Student: The target is a DUF3806 domain-containing protein from Actinomycetes.

Target sequence: MSLPVPLTVETAAALADSVVDAARQLNGVELDFSEASLAQVDAILDEFHEIGSRATASATVAFGAYIGEVLVRNAGYRWRDTTAEERDLYGGWPMVVARDADQKVANPIGKAFKRVDNGPGEGVAFFYTVMAQS

Starting minibinder sequence: MSIKEKREKLLAFFLEYEKEWDEEVKEFFKEFLKSSNFSPEAFFEFFKEFYEKFKGKGFDFNFFNKLLNELY

Here is the predicted structure of the unmutated complex.
Amino acid sequence: MSLPVPLTVETAAALADSVVDAARQLNGVELDFSEASLAQVDAILDEFHEIGSRATASATVAFGAYIGEVLVRNAGYRWRDTTAEERDLYGGWPMVVARDADQKVANPIGKAFKRVDNGPGEGVAFFYTVMAQS
Amino acid sequence: MSIKEKREKLLAFFLEYEKEWDEEVKEFFKEFLKSSNFSPEAFFEFFKEFYEKFKGKGFDFNFFNKLLNELY
């Protein structure tokens, strides 16, 4: 899957929506932006792990946007550009989700790549549980 | 990442930054690092309690957020 739009703060939600369509058409699953749907995302990213990170990189970015959007819709986060310091800290990712209420910041795109690169020990559902707690 | 690796990263983070922190923050970390209970649940509670206890107290969460995203 290639990205239908570039990833920006303004396009992240639309990119996440495209993941719903792709999951339906290619994987036969219905993603609904719920916390529970992240188990299905873990399963899809496990397939990407078996295929290899380079071949799945664009799809992995898109699934990272989906994970971030689940945090936005359910846990009080918002998308924003990374600061220069954060880009240095997070390995150059241009965007994060941040929660102003407690200053927590999550890097869901980086997390999606970790899941693909390293396998089931990097589960995205548990990542959500950690980042969503208040 | 294994529980052992998470503990090693938390200790390294503490040693790198602790001299810049108030005693309350240092003691919170030390109490956890000296415990023998390093389960996934213990780490989950440590981070939950840390954010709750130190939000609004002027603590710079930037590097702590980095640590959280490295561990999870």

Tutor: The structures are computed rather than measured, so every effect on binding is a prediction.

Student: What happens with F44Y+E70Q+Y72F in the binder?

Tutor: That design ranks far worse than the start. Originally, binder F44 rests against target T129, V130 and Q133, and binder Y72 against target F126 and V130, while the backbone of binder E70 hydrogen-bonds to target K114. With the changes, the binder cannot be placed reliably, and no single change can be blamed.

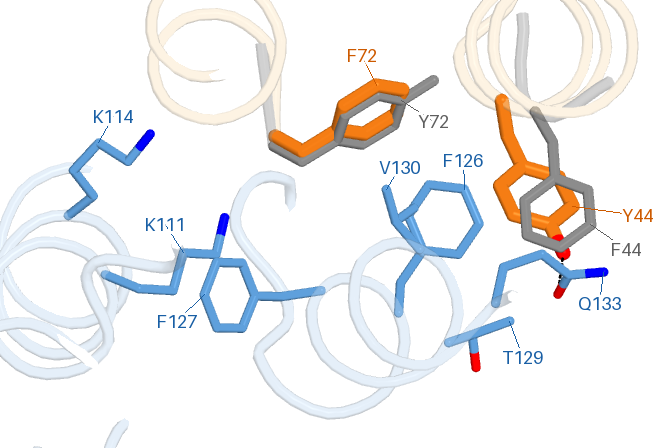
Binder changes Y72F and F44Y near target F126, V130 and Q133, with old side chains gray, new ones orange and target residues blue. Here and below, any dashes link polar atoms that lie close in one sampled model; the description keeps to bonds found in a majority of the models.

Student: How about F63T+N65V?

Tutor: The pair is predicted to be very harmful. Binder F63 lies against target L89, and binder N65 hydrogen-bonds to the backbone of target Q103 and V105, in a strand. Threonine offers less nonpolar surface, and valine's side chain cannot hydrogen-bond. Either loss could matter, though the new arrangement is uncertain.

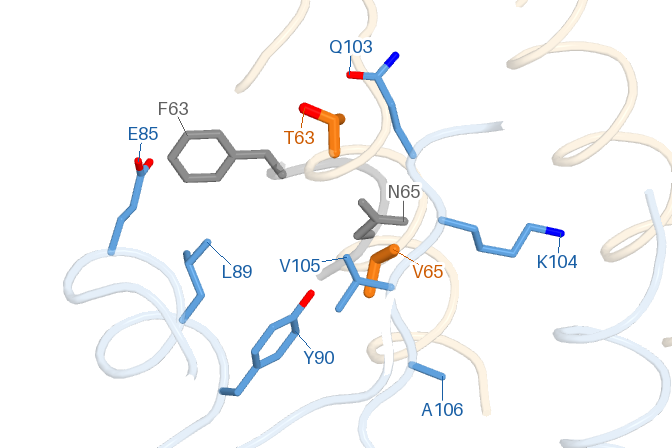
N65V and F63T laid onto the earlier pose, near target L89, Q103 and V105.

Student: What does I3N+F44V do?

Tutor: It ranks far higher and becomes the best design so far. Binder position 3 has no lasting target contact before or after. In binder helix 3, V44 keeps the backbone hydrogen bond to target Q133 but sits against F126 instead of T129, V130 and Q133. A smaller nonpolar group may fit this patch better, although I3N could contribute too.

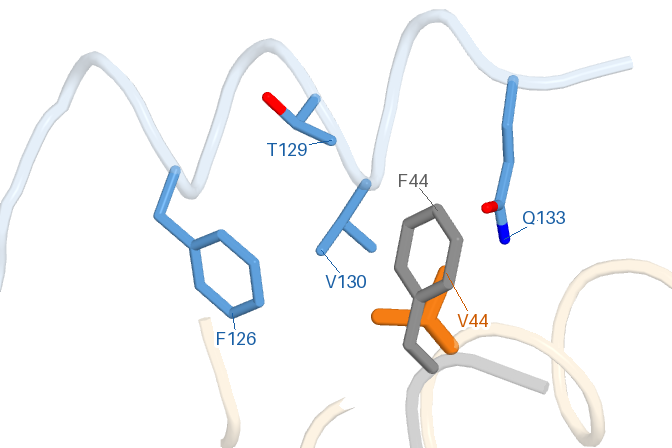
F44V beside target F126, T129, V130 and Q133.

Student: Building on that, what about E52P?

Tutor: The predicted effect is strongly negative. Binder E52 makes no consistent contact with the target, yet with proline no dependable complex emerges. Proline lacks the backbone hydrogen a helix needs, so it may distort helix 3 and displace neighbors that do reach the target.

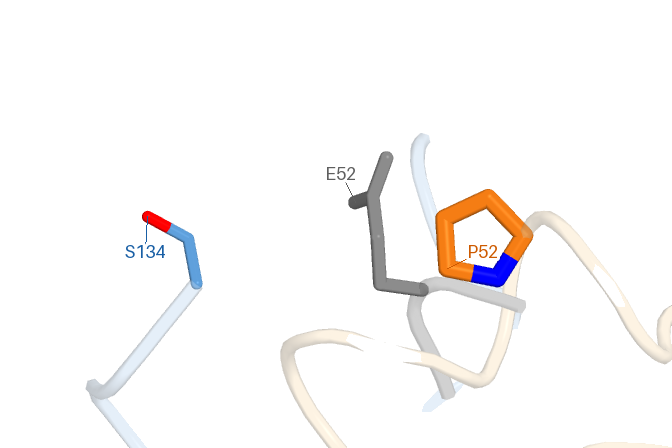
E52P laid onto the earlier pose, near target S134.

Student: And F61M+N62L, in helix 4?

Tutor: This ranks far lower than the best design so far. Binder M61 still meets target Q103, but binder L62 trades a hydrogen bond to target E85 for packing against E85, E86 and L89. Leucine may be a poor partner for those acidic residues. Some contacts form elsewhere, but binder helix 3 loses contacts with target Q133 and K104.

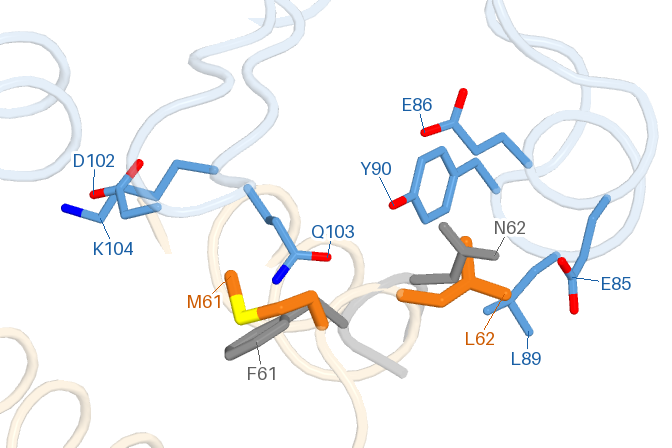
N62L and F61M with target E85, E86, L89 and Q103.

Student: How does V44E+E52H+K66Y fare?

Tutor: It is predicted to be highly deleterious. Binder E44 touches target Q133 but lacks valine's F126 contact and backbone hydrogen bond. Binder position 52 stays off the interface, and Y66 reaches target Y90 as well as L89. Binder K48 also leaves target Q133, and binder K55 leaves target D102. Charge at 44 is a plausible cause, but it is not isolated.

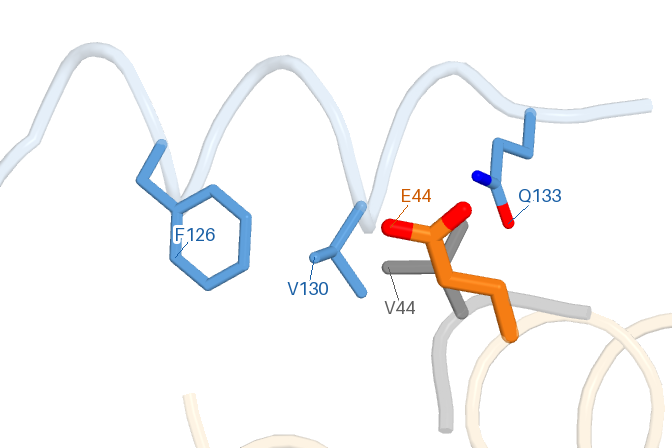
V44E near target F126, V130 and Q133.

Student: What comes of F47Y+K55S?

Tutor: It ranks much worse, with no clear binding position. Beforehand, binder F47 only grazes target Q133, while K55, in a binder loop, lies against target D102. Serine removes a positive charge beside that aspartate, and tyrosine adds a hydroxyl that may be hard to accommodate. Either could be costly.

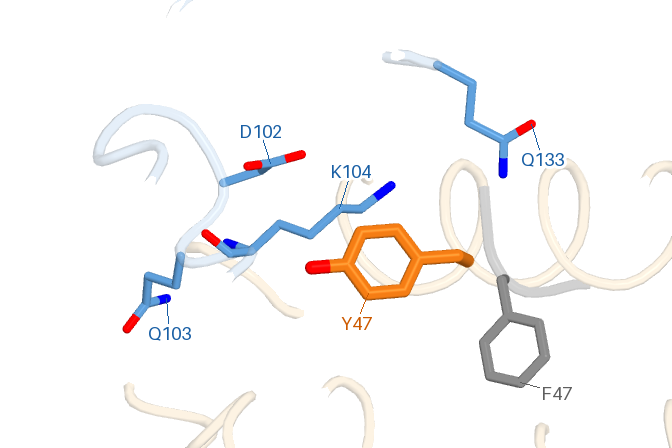
F47Y laid onto the earlier pose, with target D102, Q103, K104 and Q133.

Student: What about K48I alone?

Tutor: That change is predicted to be very harmful. Binder K48 lies along Q133 and S134 at the target's polar end, and with isoleucine the placement becomes doubtful. A long, flexible, charged side chain probably suits this spot better than a branched, nonpolar one.

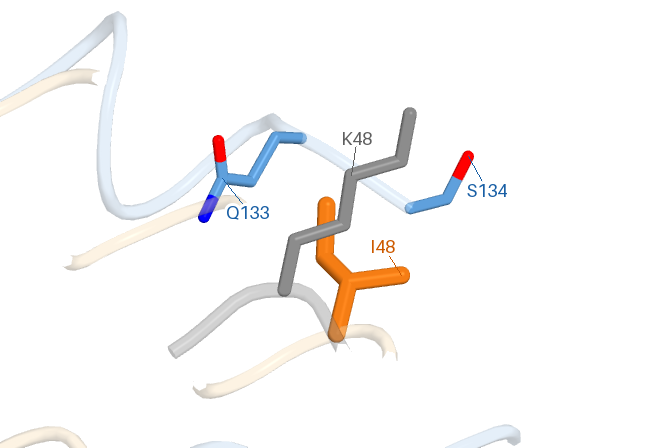
K48I laid onto the earlier pose, beside target Q133 and S134.

Student: And F61K?

Tutor: The design ranks far lower. Binder F61 leans on target Q103 near the start of helix 4, and the lysine version has no trustworthy bound structure. The ring may supply a broad, firm surface that a flexible, charged chain cannot.

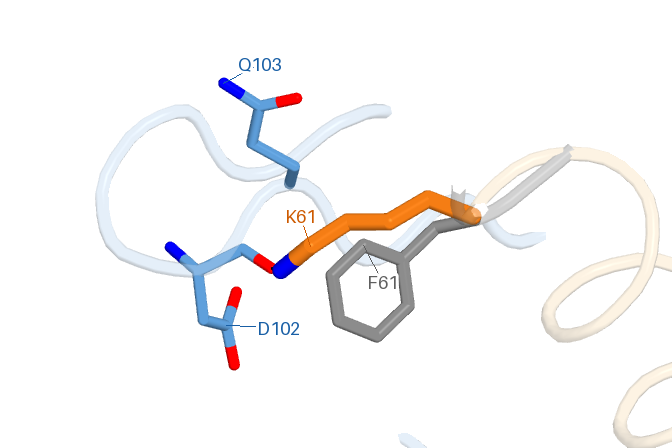
F61K near target D102 and Q103.

Student: What does P40E do?

Tutor: It is predicted to be beneficial and is carried forward. Binder P40, in helix 3, has no regular target contact, whereas E40 reaches target F126, perhaps using its carbon stem against the ring. Elsewhere, binder F63 gains contact with target E85, and the backbone of binder K66 hydrogen-bonds to target Y90. The gain may therefore reflect how the whole binder settles.

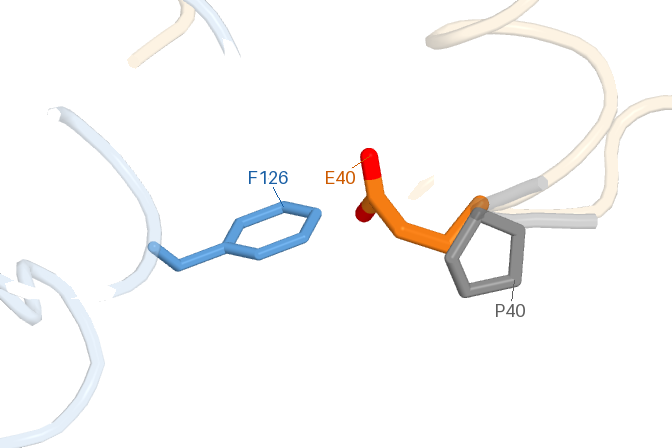
P40E beside target F126.

Student: From there, how does F61N do?

Tutor: The predicted effect is strongly negative. The binder gives up its ring against target Q103, and where it sits becomes unclear. Asparagine is uncharged, so the earlier lysine result is probably about more than charge. Both changes remove a large aromatic side chain.

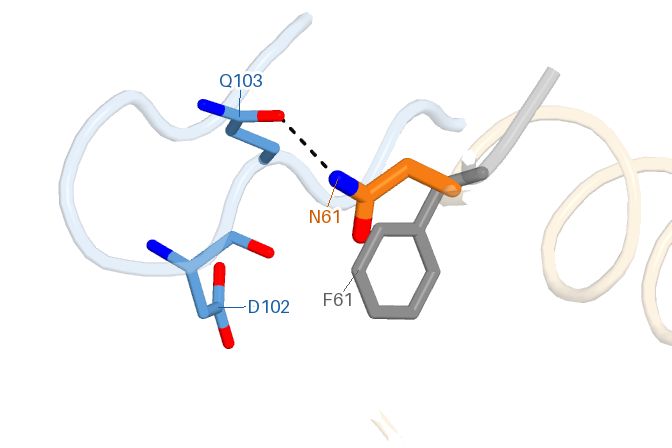
F61N with target D102 and Q103.

Student: What about L68E+E70Q?

Tutor: It ranks far worse and yields no reliable complex. Binder L68 nestles against target K104 and M131, and the backbone of binder E70 bonds to target K114. Glutamate at 68 might attract the lysine, but burying charge beside methionine is likely costly. E70Q may share the blame.

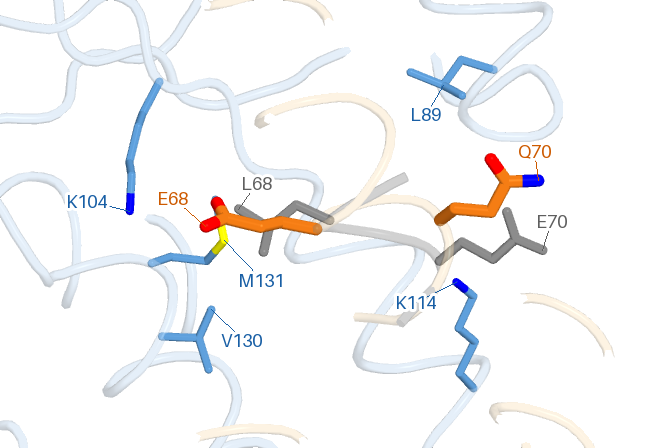
L68E and E70Q near target K104, K114 and M131.

Student: And Y17N?

Tutor: That is predicted to be neutral, and the best design so far keeps Y17. Neither side chain at this position in binder helix 1 holds a contact with the target. Binder F63 loses touch with target E85, apparently at little cost.

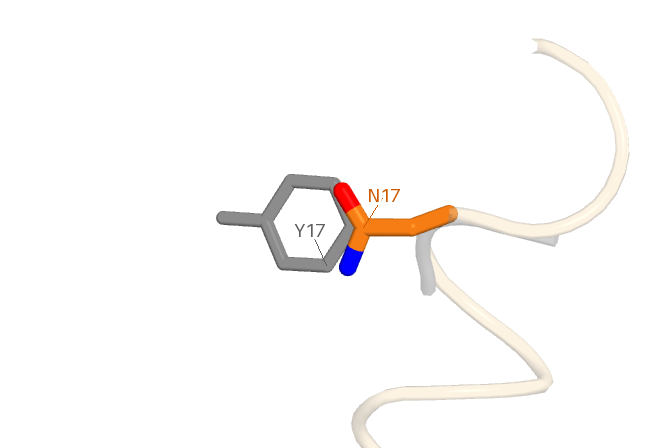
Y17N, with no target residue close enough to draw.

Student: How does K48Y compare?

Tutor: It ranks much lower. Binder Y48 still meets target Q133 and S134, so the local contacts do not explain it. Farther away, binder N62 gains target L89, but binder K66 and N69 lose contacts with target Y90, and binder F63 loses target E85. The ring may shift the binder, and with the isoleucine result this suggests a preference for lysine.

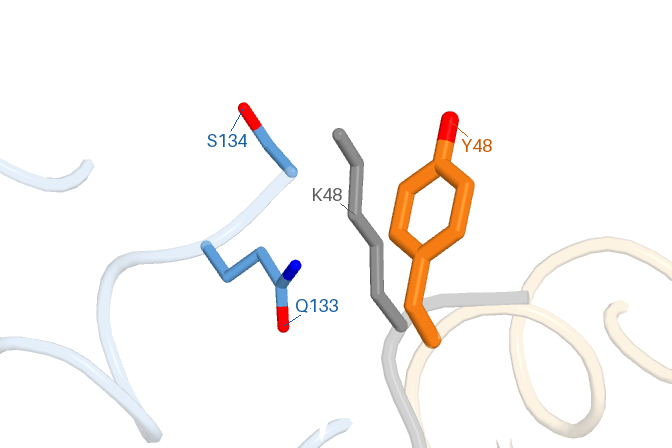
K48Y beside target Q133 and S134.

Student: What happens with F59A+F61M+E70Q?

Tutor: The combination is predicted to be highly deleterious. Binder position 59 loses its faint contact with target Q103, M61 keeps its own, and Q70 merely brushes target K114, without the backbone hydrogen bond. Despite new contacts elsewhere, binder helix 3 loses contacts with target Q133 and K104, as in the other design containing F61M. That hints at a positioning role for F61, without isolating it.

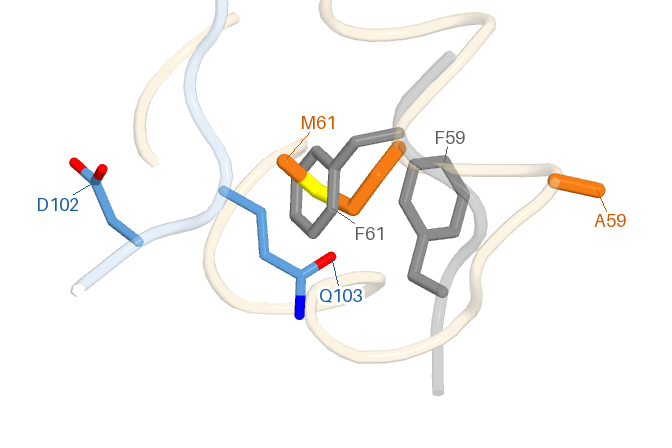
F61M and F59A near target D102 and Q103.

Student: And E52N+E70D+Y72F?

Tutor: This ranks better and becomes the best design so far. Binder N52 just reaches target S134, while binder D70 loses the backbone bond to target K114 and only skims it. Binder F72 keeps tyrosine's backbone bond to target K111 and its packing against F126 and V130, so the hydroxyl looks dispensable. These contacts do not explain the gain or single out a change.

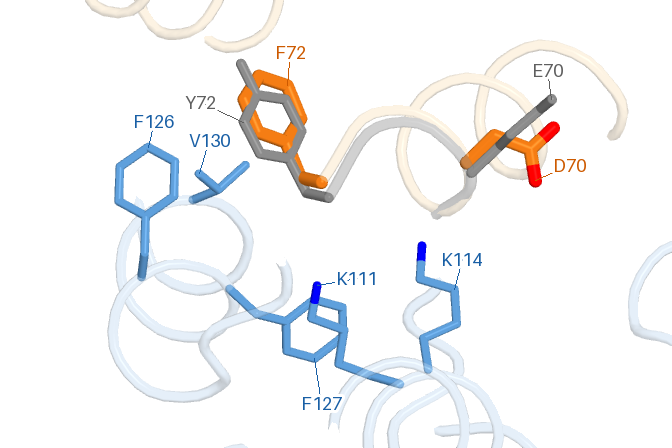
Y72F and E70D with target K111, K114, F126 and V130.

Student: What does K6R do?

Tutor: Its predicted effect is strongly negative, although the charge is unchanged. Binder K6, in helix 1, has no stable target contact, whereas R6 lightly touches target F126. New contacts form with target G121 and L89, but the binder loop at K55 and G56 loses target D102 and Q103, and binder K66 loses its backbone bond to target Y90. Arginine may nudge the binder into a less favorable position.

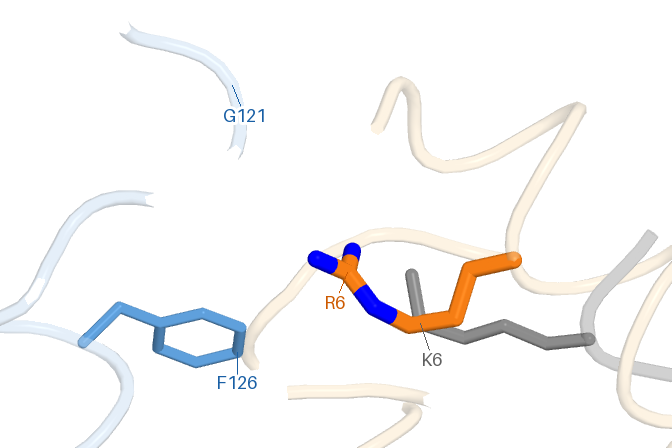
K6R near target G121 and F126.

Student: Which design is best overall?

Tutor: The one carrying I3N+P40E+F44V+E52N+E70D+Y72F. It ranks far better than the start, and its interface is predicted with confidence.

Final sequence: MSNKEKREKLLAFFLEYEKEWDEEVKEFFKEFLKSSNFSEEAFVEFFKEFYNKFKGKGFDFNFFNKLLNDLF

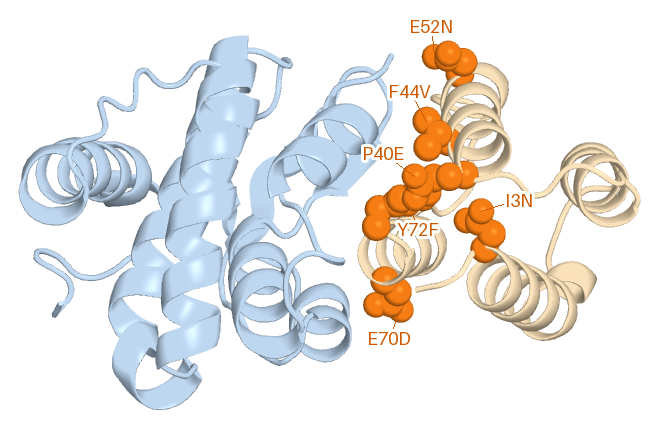
The final complex, with the target pale blue, the binder pale orange and side chains that differ from the start as orange spheres.

Student: So what does this target want from a binder?

Tutor: The predictions favor a helix 4 that combines hydrogen bonding with nonpolar packing. Binder asparagines N65 and N69 bond to the target backbone at Q103, V105 and N107, and binder N62 bonds to target E85. Around them, the favored binder has aromatic F61 against target Q103, F63 and K66 against target L89, and nonpolar L68 against target K104 and M131. Just beyond the helix, a ring at binder position 72 covers target F126 and V130.

In binder helix 3, they favor small, nonpolar V44 and glutamate at 40 beside target F126, lysine at 48 along target Q133, and Y51 against target K104. Binder K55, in the following loop, sits by target D102.

Single changes argue against proline at binder position 52, lysine or asparagine at 61, isoleucine or tyrosine at 48, and arginine at 6. Less directly, combined changes suggest avoiding negative charge at 44 or 68, and nonpolar replacements for the hydrogen-bonding asparagines at 62 and 65.